# Substitutions in a minibinder against FixL

The target is the bacterial sensor protein FixL.

Its binding site centres on exposed β-strands, bordered by loops and arginine-rich helices. The binder is a 65-residue miniprotein that meets this surface mainly through its own three strands. All structures and binding effects described here are computed, not measured.

Target sequence: MQANVDFKQLVEGAGDAIMVCNAQGAITLWNRAAERIFGFTEAEALGQSLDMIIPQRQRQRHWDGYQKTMETGITKYGADLLRVPALHKDGHTLSIAFTVSMLFSQSREVTGIVAIVRDETVRFAEERKLRARLQEAEATIKGDS

Starting binder sequence: GFEIYFYGEPDPRAEAAVLETHRRHPGATPDEILDEAARILPNYDFYWDEDDDGDVIVYVNKRRQ

Folding the sequences together gives this model.
Amino acid sequence: MQANVDFKQLVEGAGDAIMVCNAQGAITLWNRAAERIFGFTEAEALGQSLDMIIPQRQRQRHWDGYQKTMETGITKYGADLLRVPALHKDGHTLSIAFTVSMLFSQSREVTGIVAIVRDETVRFAEERKLRARLQEAEATIKGDS
Amino acid sequence: GFEIYFYGEPDPRAEAAVLETHRRHPGATPDEILDEAARILPNYDFYWDEDDDGDVIVYVNKRRQ
């Protein structure tokens, strides 16, 4: 027993979303940050497919990758941060960055996939705005030369 | 037509492949552009979505090799 850590509190209090899907692709964990970021309550999410947050054009590719991970026990990205579009409950697009890890049975079969997700939608919008202003300033300097 | 913007870590090779494909094929869909870019750069995965102005946001993910 780890005397100084309450893992339920750690998961629920995380600022980033934490979610788990089982071998069948159904959501089995959906923390408080996932509710805030994606707009679905835990009650709405548990037992459902991740399709509810995956844009339609990415769904087949997501599930193909999911099945490979379940079959092989490895991901093609390791611990690298992945960036993809996602959907909020009200239909607007989110820009998310996330890592995945796996849960294993005692027989070393993959039983679930864990995602830890940061919502970068606002940060990305601000970076686009800043980049556009920099490009305008650089074009002015070159034109004055 | 549409403008292309990139999300993620700057990756000049990936951005050049996507933008050059778009320039050469201005009638191509985002799916067609990104399929070609992935053929040129097989260790990359590309995703895309539309912003509110109808422009394309490309998400660049390089596979660990």
């Amino acid at each position: 027993m780890q005397a100084n850590v309450d893992f339920k509190q750690l998961v629920e209090g995380a600022g980033d979303a934490i979610m788990v899907c089982n071998a069948q692709g159904a959501i089995t964990l959906w923390n408080r940050a996932a509710e805030r970021i994606f707009g679905f309550t835990e009650a709405e999410a548990l037992g459902q497919s991740l399709d509810m947050i995956i844009p339609q054009r990415q769904r087949q590719r997501h599930w193909d990758g999911y099945q490979k991970t379940m079959e092989t026990g490895i991901t093609k990205y390791g611990a690298d941060l992945l960036r993809v579009p996602a959907l909020h409950k009200d239909g607007h697009t989110l820009s998310i960055a996330f890592t995945v890890s796996m849960l294993f049975s005692q027989s070393r079969e993959v039983t679930g996939i864990v995602a830890i997700v940061r919502d970068e939608t606002v940060r990305f919008a601000e970076e686009r705005k800043l980049r556009a202003r920099l490009q305008e300033a650089e074009a002015t300097i070159k034109g004055d030369s | 037509g549409f403008e292309i913007y990139f999300y993620g870590e700057p990756d000049p090779r990936a951005e050049a492949a996507v933008l050059e494909t778009h320039r050469r094929h201005p009638g191509a869909t985002p799916d067609e552009i990104l399929d070609e870019a992935a053929r040129i750069l097989p260790n990359y995965d590309f995703y895309w979505d539309e912003d509110d102005d109808g422009d394309v946001i490309v998400y660049v993910n390089k596979r660990r090799q």

Each mutant is made from, and compared with, the working design, meaning the best sequence so far.

## 1. Y59V

I evaluate Y59V: this mutant is predicted to bind far more weakly than the working design. Binder Tyr59, on the third strand, rests against target Arg83, Val84, Pro85 and Ser95 and hydrogen-bonds to the serine. Valine reaches only Arg83 and Val84, and binder Asp49 also loses its hydrogen bond to target Thr93. Valine seems too short to span this patch, so Tyr59 stays.

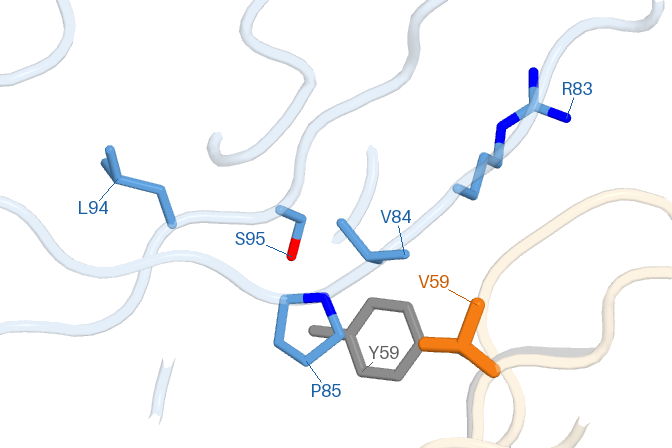
Y59V, with the old side chain in gray, the new one in orange, and target residues including Arg83, Val84, Pro85 and Ser95 in blue. Throughout, dashed lines are the polar contacts of just the one model drawn; the description keeps to bonds found in a majority of the models.

## 2. Y47F

My expectation from the model is that Y47F leaves binding about unchanged. Either ring on the binder's second strand lies against target Gln58, Arg61 and Val84, suggesting that the hydroxyl adds little. A new hydrogen bond from binder Gln65 to the backbone of target Lys76 brings no evident benefit. Tyr47 is kept.

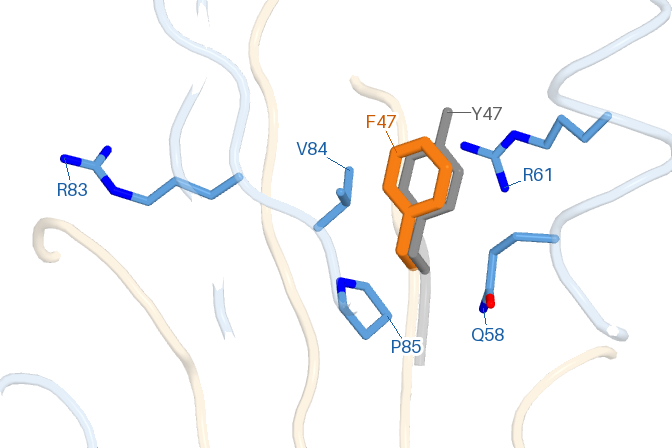
Y47F beside target Gln58, Arg61 and Val84.

## 3. Y59I

The Y59I mutant is predicted to associate less readily than the working design. Isoleucine covers target Arg83, Val84 and Pro85 but misses Ser95. Binder Tyr7 also loses its packing against target Glu120, and binder Asp49 its hydrogen bond to Thr93. A new salt bridge from binder Glu15 to target Arg131 apparently cannot compensate, and tyrosine remains.

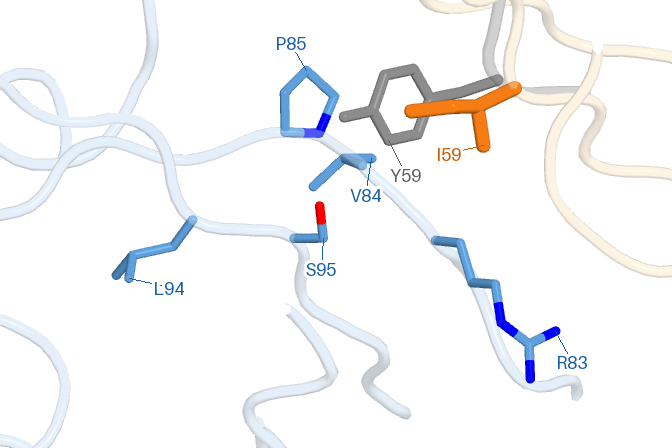
Y59I beside target Arg83, Val84, Pro85 and Ser95.

## 4. G8Y

With G8Y, predicted binding stays roughly put. Binder Gly8, in a loop, only grazes target Arg83, whereas tyrosine packs against it. Binder Arg64 gains a backbone hydrogen bond with target Lys76 and takes over packing against target Tyr77 from binder Asp45 and Arg63. These changes seem to add little overall, and Gly8 stays.

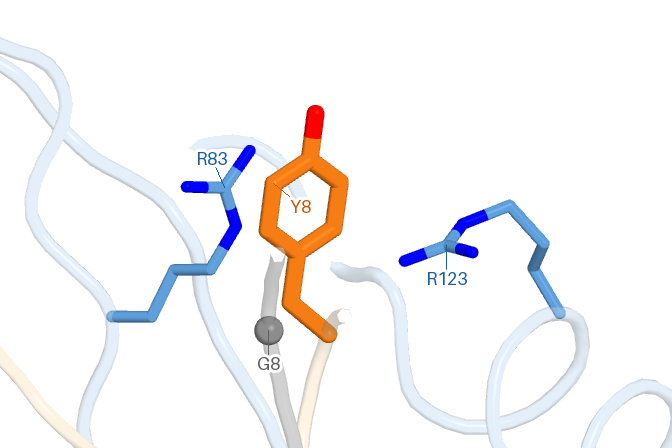
G8Y near target Arg83 and Arg123.

## 5. K62E

Under K62E, the modelled interaction is essentially undisturbed. Binder Lys62, on the third strand, merely brushes target Tyr77 and Asp80, and glutamate brushes only Tyr77. Neighbouring contacts shift as they do with G8Y. The position is probably too peripheral for charge reversal to matter, and the substitution is not kept.

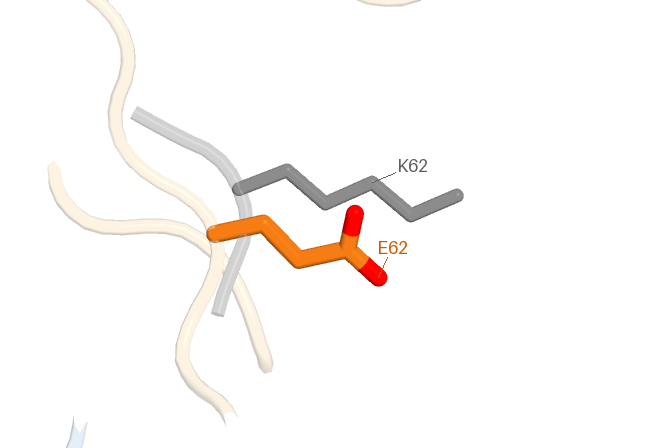
K62E, with no target residue close enough to be drawn.

## 6. Y7F

Evaluating Y7F gives a mutant predicted to bind more strongly than the working design. On the first strand, binder Tyr7 sits against target Arg83, Ser95, Glu120 and Phe124, hydrogen-bonding to Glu120. Phenylalanine gives up that bond, keeps the packing and also reaches target Ile96. Burying a hydroxyl means stripping water from it, so this partly hydrophobic pocket may prefer the plain ring. Y7F enters the working design.

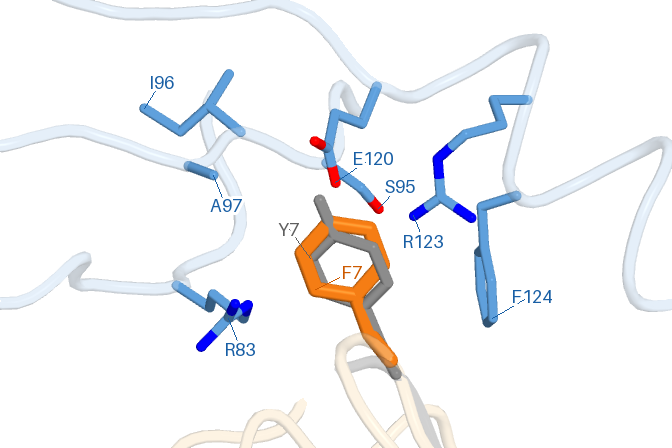
Y7F among target Arg83, Ser95, Ile96, Glu120 and Phe124.

## 7. R63S

I read the prediction for R63S as leaving binding about the same. Binder Arg63, in a loop, touches target Lys76 and Tyr77, bringing its positive charge near the lysine's. Serine removes that repulsion but loses Tyr77, and a salt bridge between binder Glu9 and target Arg83 disappears. The effects may cancel, and Arg63 stays.

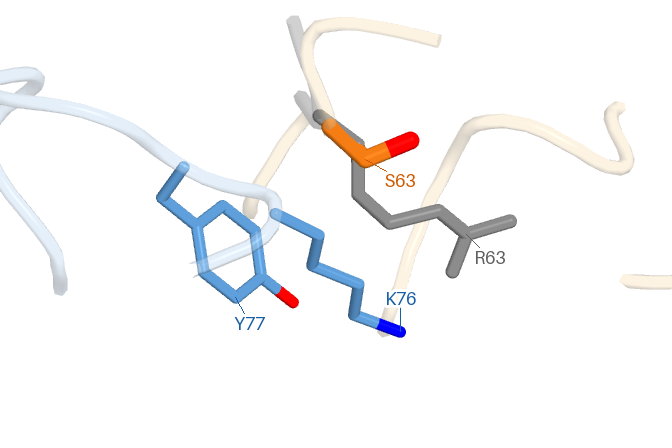
R63S beside target Lys76 and Tyr77.

## 8. D45F

The D45F mutant is computed to associate about as readily as the working design. Binder Asp45, on the second strand, forms salt bridges with target Arg61 and Lys76 and hydrogen-bonds to Tyr77. Phenylalanine drops these polar links but lies against target Tyr77 and Leu82, while nearby binder Asn61 and Arg63 lose some packing. The ring's reach to Leu82 may offset the losses. Asp45 is retained.

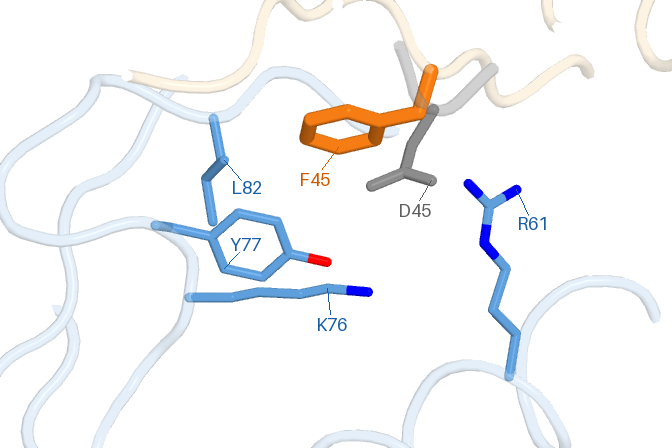
D45F among target Arg61, Lys76, Tyr77 and Leu82.

## 9. N61F

What happens with N61F is that predicted binding drops sharply. Binder Asn61, on the third strand, fits against target Tyr77, Leu82 and Arg83 and hydrogen-bonds to the Arg83 backbone. Phenylalanine adds contact with target Val84 but cannot make that bond, and binder Tyr59 loses its hold on target Ser95. The spot appears suited to a compact, neutral amide, so Asn61 stays.

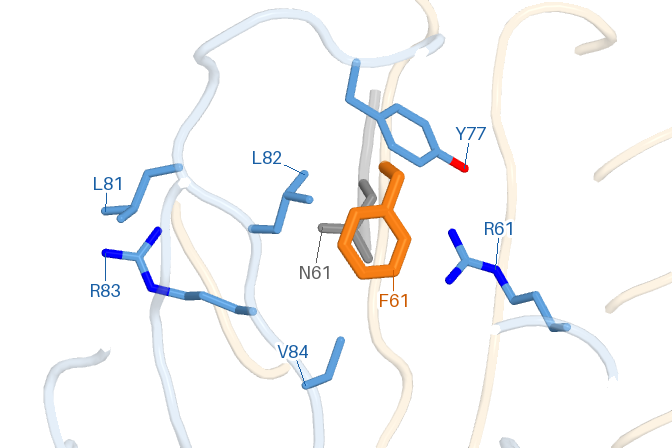
N61F beside target Tyr77, Leu82, Arg83 and Val84.

## 10. F46K

Due to F46K, the modelled interaction is severely undermined. Binder Phe46, on the second strand, makes a backbone hydrogen bond to target Arg61, which lysine hardly contacts. Binder Tyr59 also parts from target Ser95, while binder Asp49 and Asp52 gain hydrogen bonds elsewhere. Lysine has the same backbone, so the cause may be a shifted strand or repulsion from Arg61. Phe46 is kept.

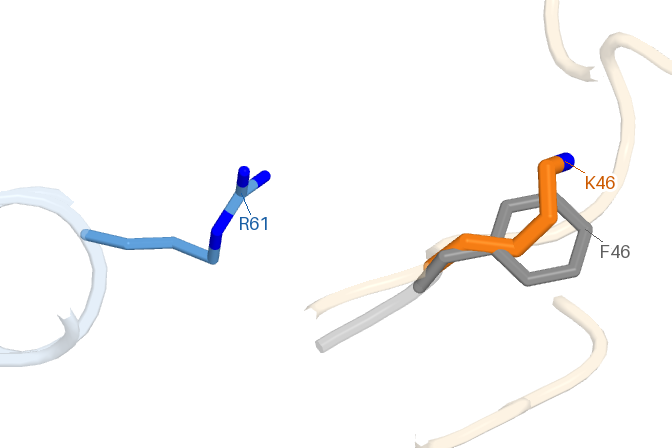
F46K near target Arg61.

## 11. D45I

I evaluate D45I: predicted binding is weaker than for the working design. Isoleucine touches only target Tyr77, losing the hydrogen bond to it and the salt bridges to Arg61 and Lys76. Phenylalanine also forfeits these links, so the difference may be that isoleucine does not reach target Leu82 in exchange. Asp45 remains.

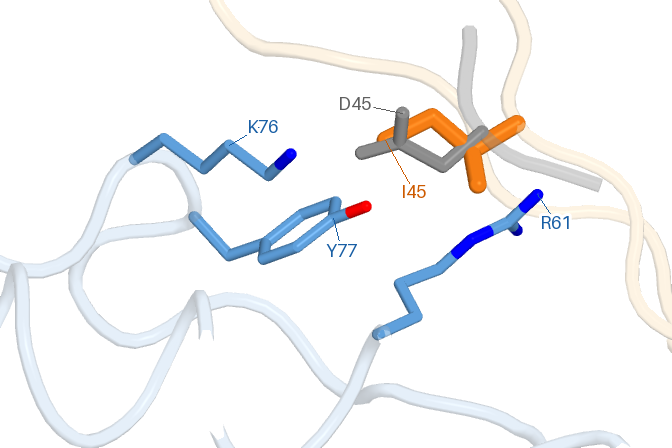
D45I beside target Arg61, Lys76 and Tyr77.

## 12. R63V

From the model, I expect R63V to make little difference to binding. Valine keeps contact with target Lys76 and Tyr77 without the like charge, although binder Asn61 slips off Tyr77. Together with R63S, this suggests that the repulsion costs little. The working design is unchanged.

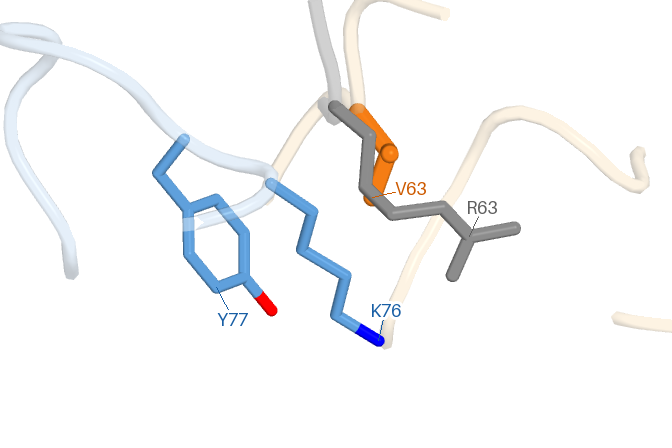
R63V beside target Lys76 and Tyr77.

## 13. Y59M

The Y59M mutant is predicted to associate far less readily than the working design. Methionine lies along target Arg83, Val84 and Pro85 but misses Ser95, and binder Asn61 loses packing against Arg83. Like valine and isoleucine, it lacks the ring and hydroxyl, the likely common problem. The contacts do not clearly explain why isoleucine suffers less. Tyr59 stays.

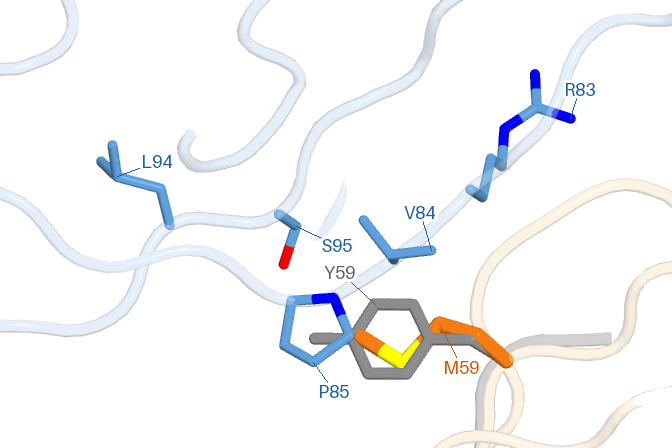
Y59M beside target Arg83, Val84, Pro85 and Ser95.

## 14. Y5S

With Y5S, computed binding holds about steady. Binder Tyr5, on the first strand, leans against target Arg128. Serine still touches that arginine and adds a hydrogen bond to it, which may make up for the missing ring. The substitution is not carried forward.

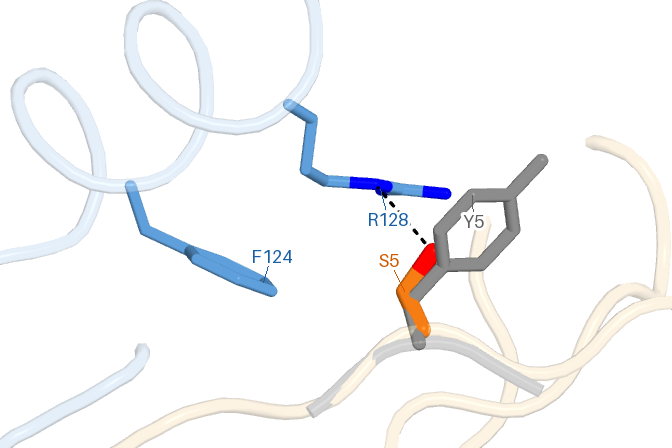
Y5S near target Phe124 and Arg128.

## 15. N61E

Owing to N61E, the predicted interaction is greatly weakened. Glutamate keeps the hydrogen bond to the target Arg83 backbone but no longer packs against that residue. Binder Glu9 loses its salt bridge to Arg83, and binder Tyr47 trades packing against target Gln58 for a hydrogen bond to Tyr77. Bonding to the backbone is evidently not enough, and the extra length or charge may fit poorly. Asn61 is kept.

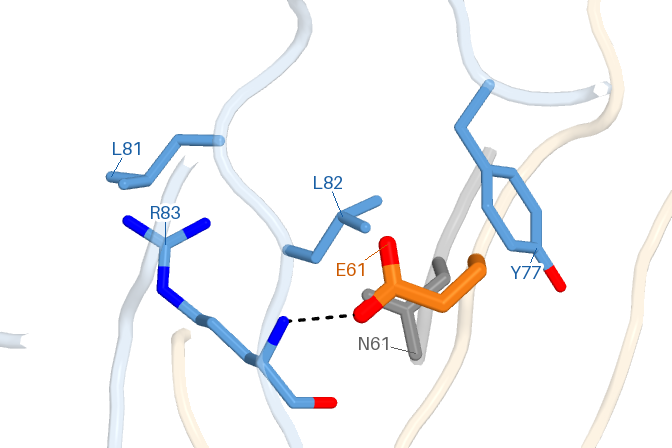
N61E beside target Tyr77, Leu81, Leu82 and Arg83.

## 16. D49S

Evaluating D49S gives stronger predicted binding than the working design. Binder Asp49, on the second strand, forms a salt bridge with target Arg57 and touches Pro85 and Thr93. Serine keeps only Pro85, but binder Tyr47 now reaches that proline too, and binder Trp48 gains a backbone hydrogen bond to Arg57. The smaller side chain may let the strand settle closer. D49S joins the working design.

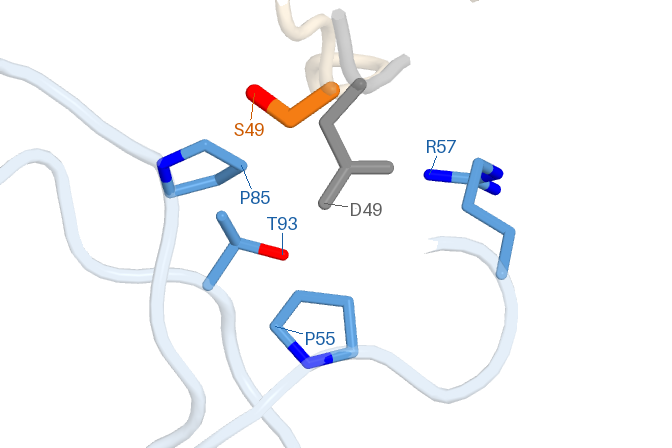
D49S near target Arg57, Pro85 and Thr93.

## The resulting design

The best design overall carries Y7F and D49S. It is predicted to bind far better than the start, and its interface is modelled with confidence.

Final binder sequence: GFEIYFFGEPDPRAEAAVLETHRRHPGATPDEILDEAARILPNYDFYWSEDDDGDVIVYVNKRRQ

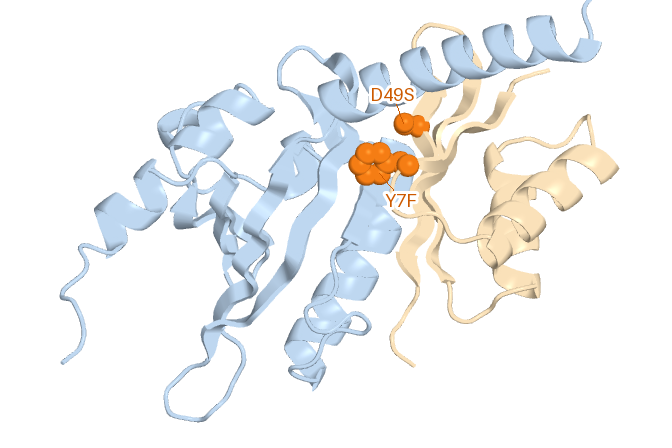
The whole complex, with the target in pale blue, the binder in pale orange, and the Y7F and D49S side chains as orange spheres.

## What FixL wants from a binder

The predictions favor an interface built on the target strands around Leu82–Pro85 and Ser95–Ile96. On the binder, they favor tyrosine at 59 to span those strands, asparagine at 61 to meet the Arg83 backbone, and phenylalanine at 7 against Ile96 and Phe124. Along the binder's second strand, they favor Phe46, accept either tyrosine or phenylalanine at 47, and prefer a small serine at 49, even at the cost of a salt bridge. Position 45 does about equally well with a salt-bridging aspartate or a phenylalanine that reaches target Leu82.

The substitutions tried at binder positions 5, 8, 62 and 63 make little predicted difference. The predictions argue against valine, isoleucine or methionine at 59, phenylalanine or glutamate at 61, lysine at 46 and isoleucine at 45.